Reading an antibody interface on an Ogr/Delta-like zinc finger protein

The target, an Ogr/Delta-like zinc finger protein from Cupriavidus: MTSPLHRCPLCRTITEATTRPRSYGQWMRYACRNDDCGPSEISTKAKTRLRRGEQQTELRNVARQCRHTGTRLRIGYDGPSGQFELEVIGE

The starting binder, an antibody Fv: VH: EVQLVESGGGLVQPGGSLRLSCAASGFTFSSYHMNWVRQAPGKGLEWVSWINKKGKYIYYADSVKGRFTISRDNAKNSLSLQMNSLRDEDTAVYYCARNELLPKTLTIDVWGQGTTVTVSS VL: DIQMTQSPSSVSASVGDRVTITCRASQGIFKFLAWYQQKPGKAPKFLIYAASSLGSGVPSRFSGSGSGTDFTLTISSLQPEDFATYYCLQDYPIELTFGGGTKVEIK

The site combines a target helix, running from about Gln55 to Thr69, with a hydrophobic stretch of strand carrying Phe84, Leu86, Val88 and Ile89. Binder residues are marked VH or VL throughout, and unmarked residues belong to the target. Numbering is sequential along each chain and follows no antibody scheme.

At the start, VH His33 and VH Trp50 rest on Thr69, VH Tyr57 lies against His68, and VH Tyr59 hydrogen-bonds to Arg64 and His68. VL Phe30 and VL Phe32 cover hydrophobic side chains of the helix and strand, while CDR-L3 gathers around Gln65. All structures and effects described here come from computation, with none measured by experiment.

Round 1. The swaps are VH Y59L in CDR-H2 and VL Y92V in CDR-L3. Per the model, binding moves downward relative to the parent, meaning the best design so far. VH Leu59 cannot hydrogen-bond to Arg64 or His68. VL Val92 touches only Gln65, where tyrosine also reached Val62, Cys66, Thr69 and Val88. The pose shifts, and VH His33 loses Thr69. The starting design stays the parent.

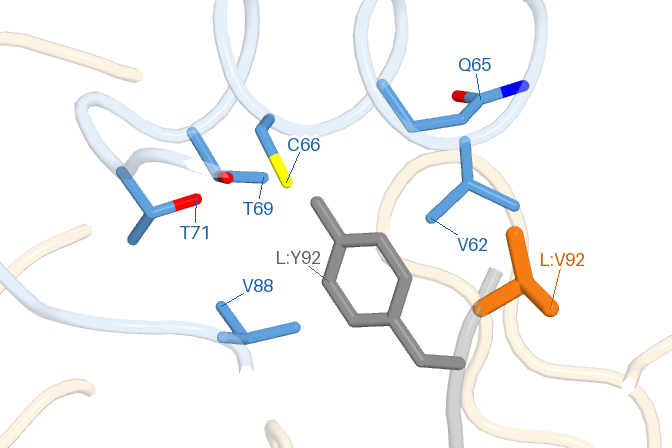
VL Y92V near Val62, Gln65 and Thr69, with the old side chain gray, the new one orange and target residues blue. In every panel, a dashed line is a polar contact in that particular model; the description keeps to bonds found in a majority of the models.

Round 2. VH Y57P and VL Y92H, placed in the parent, shift predicted binding sharply for the worse. No reliable pose emerges, so there are no new contacts to read. Proline removes the ring that lay against His68 and restricts the CDR-H2 backbone, but either swap could be responsible.

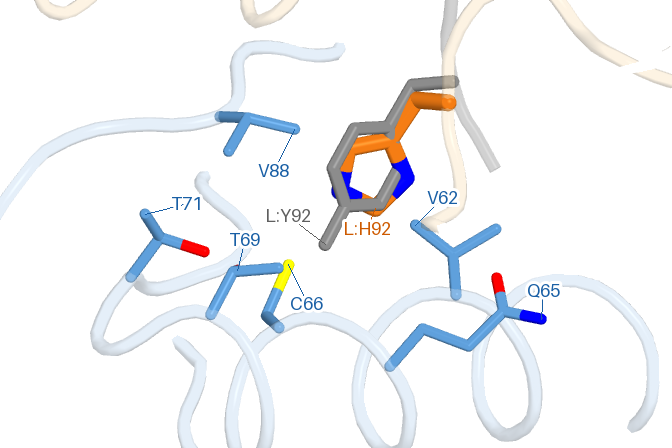
VL Y92H with target residues Val62, Gln65, Thr69 and Val88.

Round 3. For VH Y57A with VH Y59L, the model expects binding to fall steeply. It cannot place this variant with confidence. Both tyrosines meet His68 in the parent, so trading them for smaller aliphatic side chains probably undermines the hold on that end of the helix.

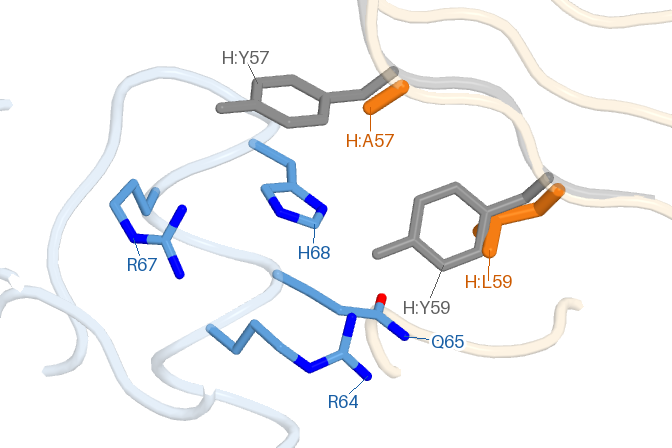
VH Y57A and VH Y59L laid onto the parent's pose, beside Arg64, Gln65 and His68.

Round 4. The predicted effect of VH N52Q with VL Y92Q on affinity is beneficial. VH position 52, in CDR-H2, only grazes His68 before and after. VL Gln92 keeps Val62 but gives up the tyrosine's hydrogen bonds. Elsewhere, VH Leu101 settles against Thr71 and Val88, and VH Tyr59 moves its packing from Gln65 to His68. The gain may therefore be indirect. This variant becomes the parent.

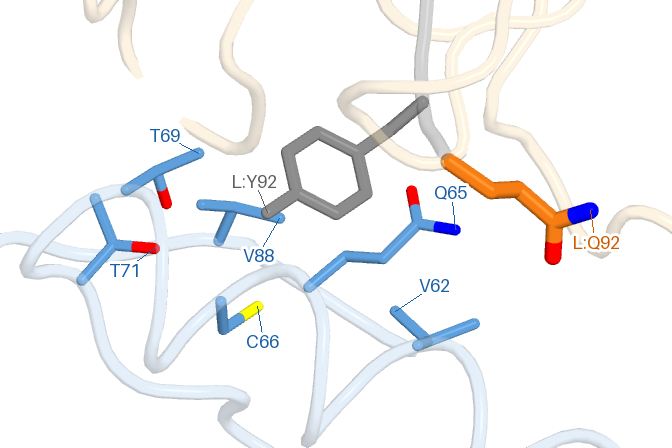
VL Y92Q among target residues Val62, Gln65, Cys66 and Thr69.

Round 5. Compared with the parent, the binder carrying VH W50D and VH Y57H shows a large loss of predicted affinity. Its pose is uncertain. In the parent, these CDR-H2 rings cover Thr69 and His68, and a small, charged aspartate seems a poor substitute for tryptophan's broad face, though the histidine may also contribute.

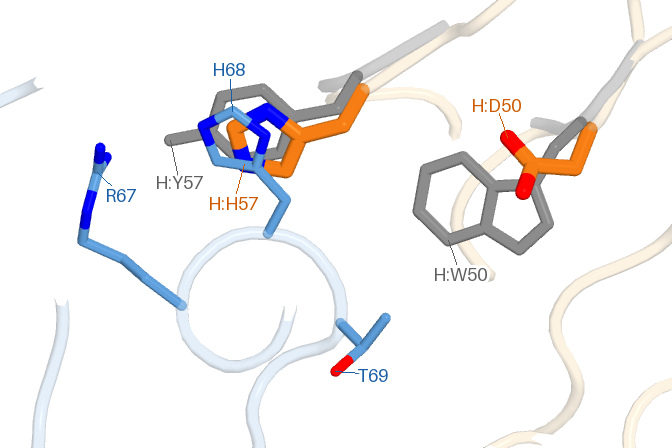
VH W50D and VH Y57H laid onto the parent's pose, near Arg67, His68 and Thr69.

Round 6. After VL Q92R and VL P93N, modelled binding moves downward. Locally, little looks amiss: VL Arg92 keeps Val62 and adds a backbone hydrogen bond to Gln65, which VL Asn93 touches just as proline did. The cost may lie in CDR-H3, where VH Leu101 leaves Thr71 and Val88, and VH Lys104 loses a contact with Glu87.

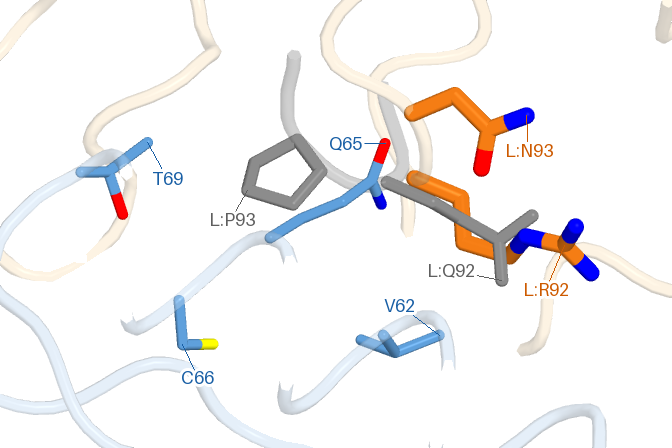
VL Q92R and VL P93N alongside Val62, Gln65, Cys66 and Thr69.

Round 7. Placing VL Q92Y and VL P93L in the parent shifts predicted binding favorably. The returning tyrosine sits differently than at the start, hydrogen-bonding to Glu58 and lying against Glu58, Val62 and Leu86. VL Leu93 only brushes Gln65, and VH Leu101 loses Thr71 and Val88. Removing proline may let the loop present the ring to this partly hydrophobic, partly acidic patch. Both swaps carry forward.

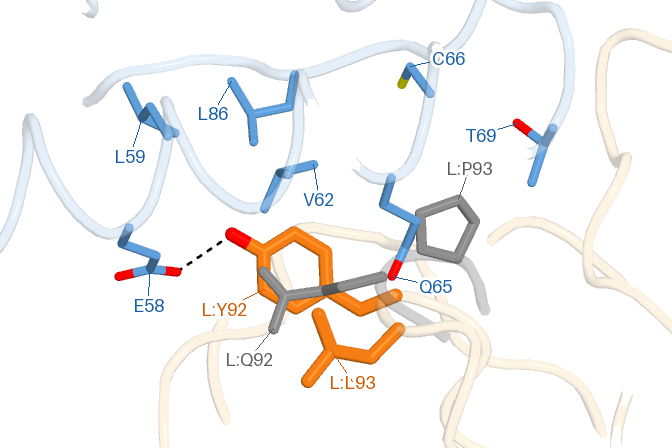
VL Q92Y and VL P93L with Glu58, Val62, Gln65 and Leu86.

Round 8. For VH Q52N with VL Y92K, the model expects binding to hold roughly level. VL Lys92 keeps Val62, loses Leu86 and replaces the hydrogen bond to Glu58 with a salt bridge. VH Asn52 gains a hydrogen bond to the His68 backbone. Lysine looks like another way to pair with Glu58, although the swaps could be offsetting each other. The parent is unchanged.

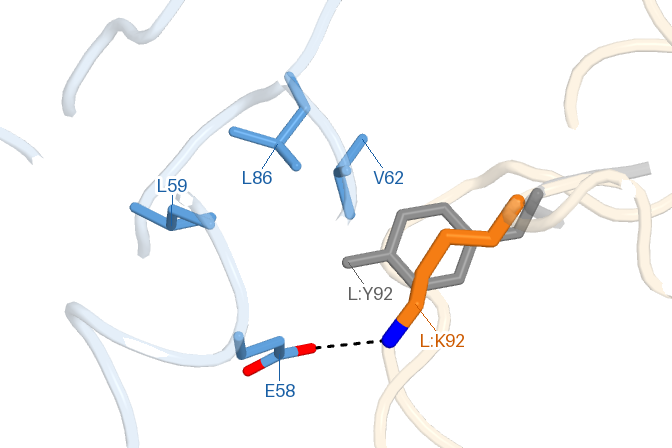
VL Y92K beside Glu58, Leu59, Val62 and Leu86.

Round 9. The computed effect of VH Y57D with VH L102V on affinity is strongly detrimental, and no dependable pose results. In the parent, VH Leu102 in CDR-H3 only skims Thr71, Ile89 and Gly90. That makes the loss of the ring against His68 the likelier cause, although the pair does not isolate it.

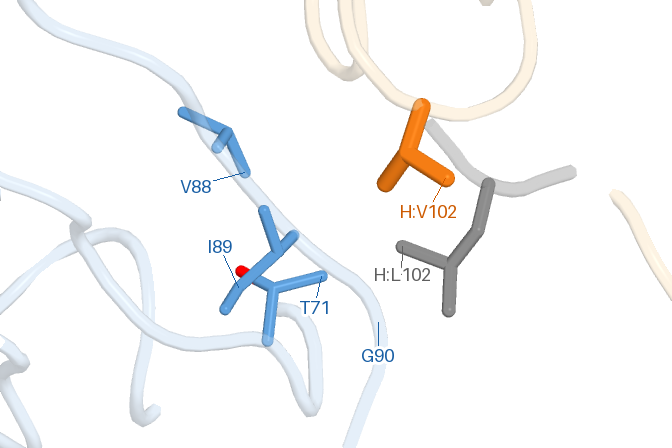
VH L102V near Thr71, Val88, Ile89 and Gly90.

Round 10. Against the parent, the binder with VH Y57R and VL Y92F shows a large drop in predicted affinity. VH Arg57 still touches His68 but brings its positive charge close to Arg67, which probably repels it. VL Phe92 keeps Val62 and Leu86 but has no hydroxyl to offer Glu58.

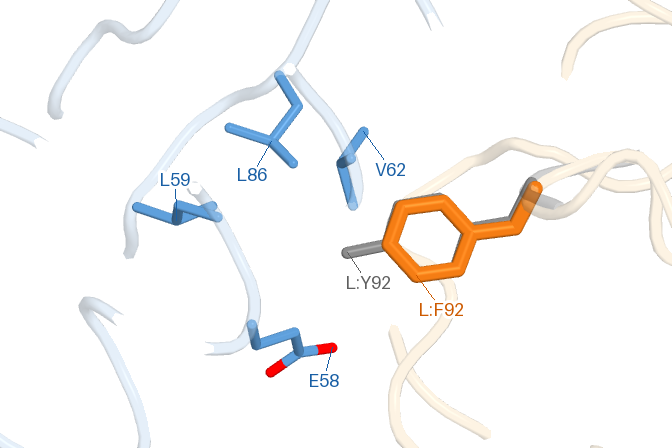
VL Y92F with target residues Glu58, Leu59, Val62 and Leu86.

Round 11. With VH Y59F and VH P103H, modelled binding moves far downward. VH Phe59 lies against His68 without the tyrosine's hydrogen bond, while VH position 103 scarcely reaches Val88 either way. The pose shifts: VL Phe30 leaves Phe84 for the helix, and VL Tyr92 loses its hydrogen bonds to Glu58 and Gln65. The missing hydroxyl or a reshaped CDR-H3 could be behind the movement.

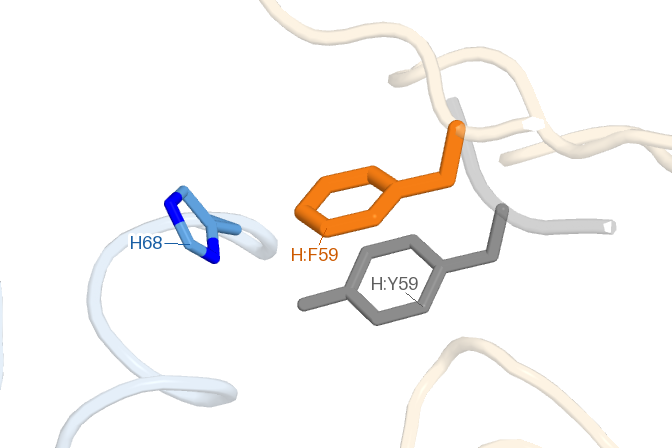
VH Y59F next to the target's His68.

Round 12. VL Q27Y and VL L93Y, introduced into the parent, shift predicted binding unfavorably. VL position 27, in CDR-L1, hardly meets Glu58 with either side chain. VL Tyr93 grazes Glu58, Val62 and Gln65, where leucine grazed only Gln65. Neither ring finds firm packing, but the contacts do not explain the decline.

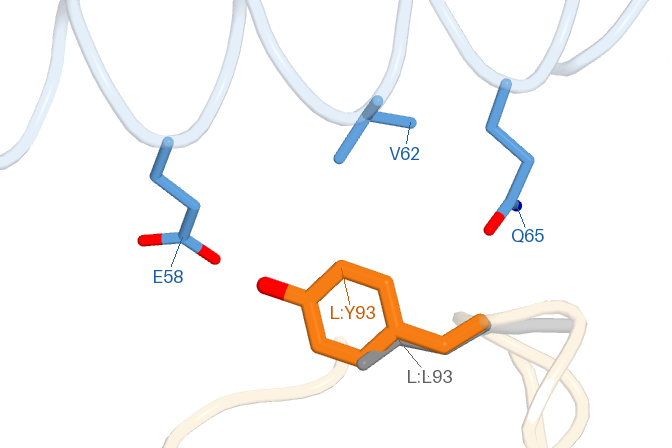
VL L93Y near Glu58, Val62 and Gln65.

Round 13. For VH Y57N with VL L93W, the model expects binding to fall a long way, and it gives no trustworthy pose. Tryptophan may be too bulky beside Gln65. Meanwhile, asparagine joins a chemically varied set of VH Tyr57 replacements that accompany large losses, which suggests that the tyrosine itself matters.

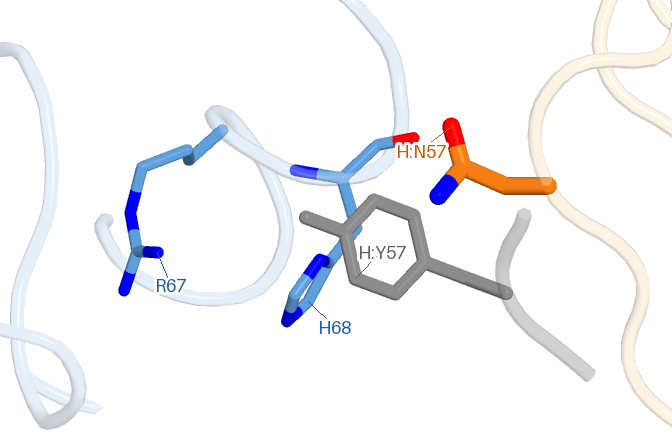
VH Y57N beside Arg67 and His68.

Round 14. From VH P103S with VL F30H, essentially no effect on affinity is expected. VL His30 preserves the CDR-L1 packing against Phe84 and Leu86 and adds a hydrogen bond to the Phe84 backbone. VH Ser103, like proline, only brushes Val88. The parent stays, but that proline appears dispensable, so its removal alone is unlikely to explain round 11.

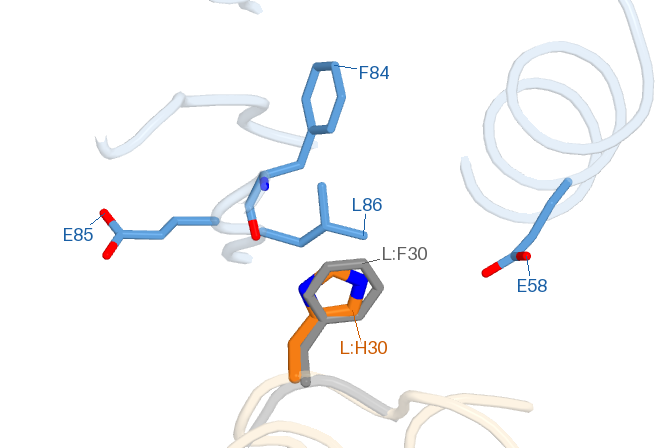
VL F30H with Glu58, Phe84, Glu85 and Leu86.

Round 15. Compared with the parent, the binder carrying VH E100K and VL F30Y shows a gain in predicted affinity. VL Tyr30 covers Phe84 and Leu86 as phenylalanine did, and VH position 100, in CDR-H3, makes no consistent target contact with either charge. Farther away, VH Tyr59 regains its hydrogen bond to Arg64 and its packing against Gln65 and His68, while VL Tyr92 loses its backbone bond to Gln65. The benefit may come from subtle reseating and cannot be assigned to one swap. Both carry forward.

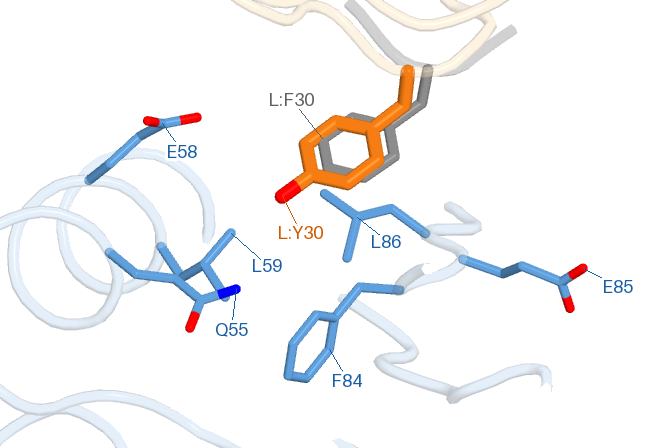
VL F30Y among Gln55, Glu58, Leu59, Phe84 and Leu86.

Round 16. Per the model, binding after VL F32N and VL Y92F moves downward. VL Phe32 in CDR-L1 covered Leu86 and Val88, whereas the small, polar asparagine finds no lasting contact. VL Phe92 again keeps Val62 and Leu86 while losing Glu58. Both losses plausibly contribute.

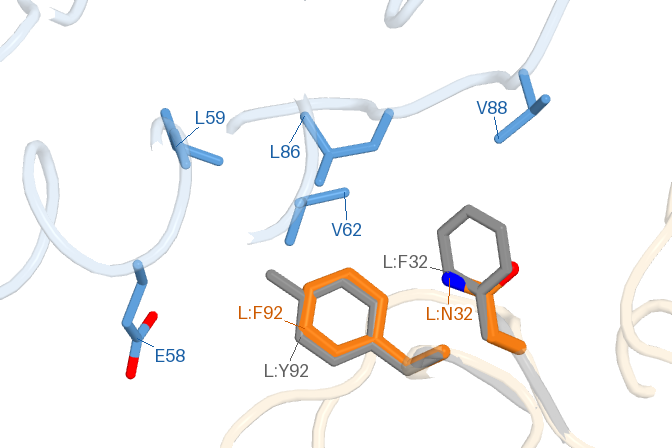
VL F32N and VL Y92F near Glu58, Val62, Leu86 and Val88.

Round 17. VH W50E and VL F32W, placed in the parent, shift predicted binding very unfavorably, leaving the pose unresolved. Glutamate puts a charge where an aromatic face met Thr69, and the larger VL ring may crowd Leu86 and Val88. Without reliable contacts, both explanations are tentative.

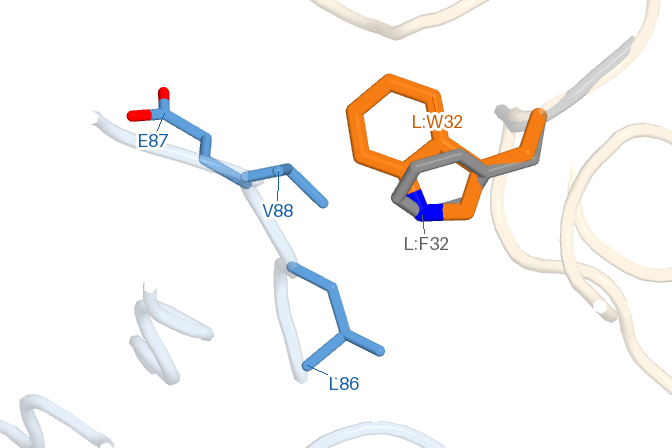
VL F32W laid onto the parent's pose, beside Leu86, Glu87 and Val88.

The best design in the series is the variant from round 15, whose predicted binding is far better than the start's. It differs by VH N52Q, VH E100K, VL F30Y and VL P93L.

Its sequence: VH: EVQLVESGGGLVQPGGSLRLSCAASGFTFSSYHMNWVRQAPGKGLEWVSWIQKKGKYIYYADSVKGRFTISRDNAKNSLSLQMNSLRDEDTAVYYCARNKLLPKTLTIDVWGQGTTVTVSS VL: DIQMTQSPSSVSASVGDRVTITCRASQGIYKFLAWYQQKPGKAPKFLIYAASSLGSGVPSRFSGSGSGTDFTLTISSLQPEDFATYYCLQDYLIELTFGGGTKVEIK

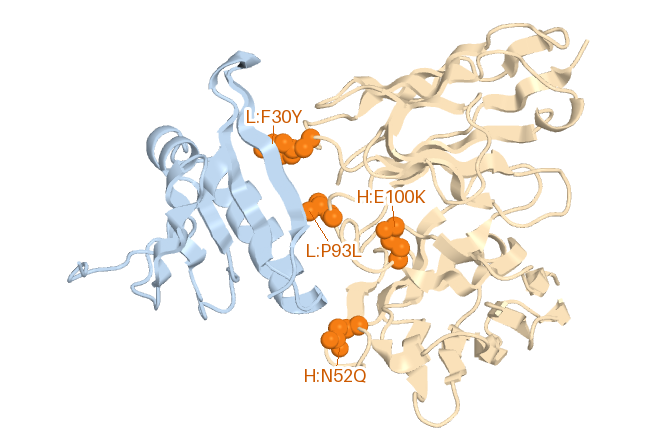
The whole final complex, with the target pale blue, the binder pale orange and side chains that differ from the start as orange spheres.

So what does this target want from a binder? Around His68 and Thr69, the predictions favor an aromatic CDR-H2: VH Trp50 against Thr69, VH Tyr57 against His68, and VH Tyr59 with a hydroxyl for Arg64 and His68. Every variant that replaces one of these fares worse, though always with a second swap present. VH His33 also holds Thr69, and VL Ile94 and VL Glu95 hydrogen-bond to Gln65, but no round tests those positions.

Along the hydrophobic strand, the predictions favor phenylalanine at VL position 32 and a ring at VL position 30, where tyrosine, phenylalanine and histidine all appear workable. With leucine at VL position 93, VL position 92 seems best served by a side chain that both lies against Val62 and pairs with Glu58, as tyrosine and lysine do.

The same predictions argue against acidic residues at VH position 50, positive charge near Arg67, a small polar residue at VL position 32, large aromatics at VL position 93, and stripping the hydroxyl from VH Tyr59 or VL Tyr92. They favor keeping the aromatic contacts on helix and strand together, with polar groups placed to meet Glu58, Arg64, Gln65 and His68.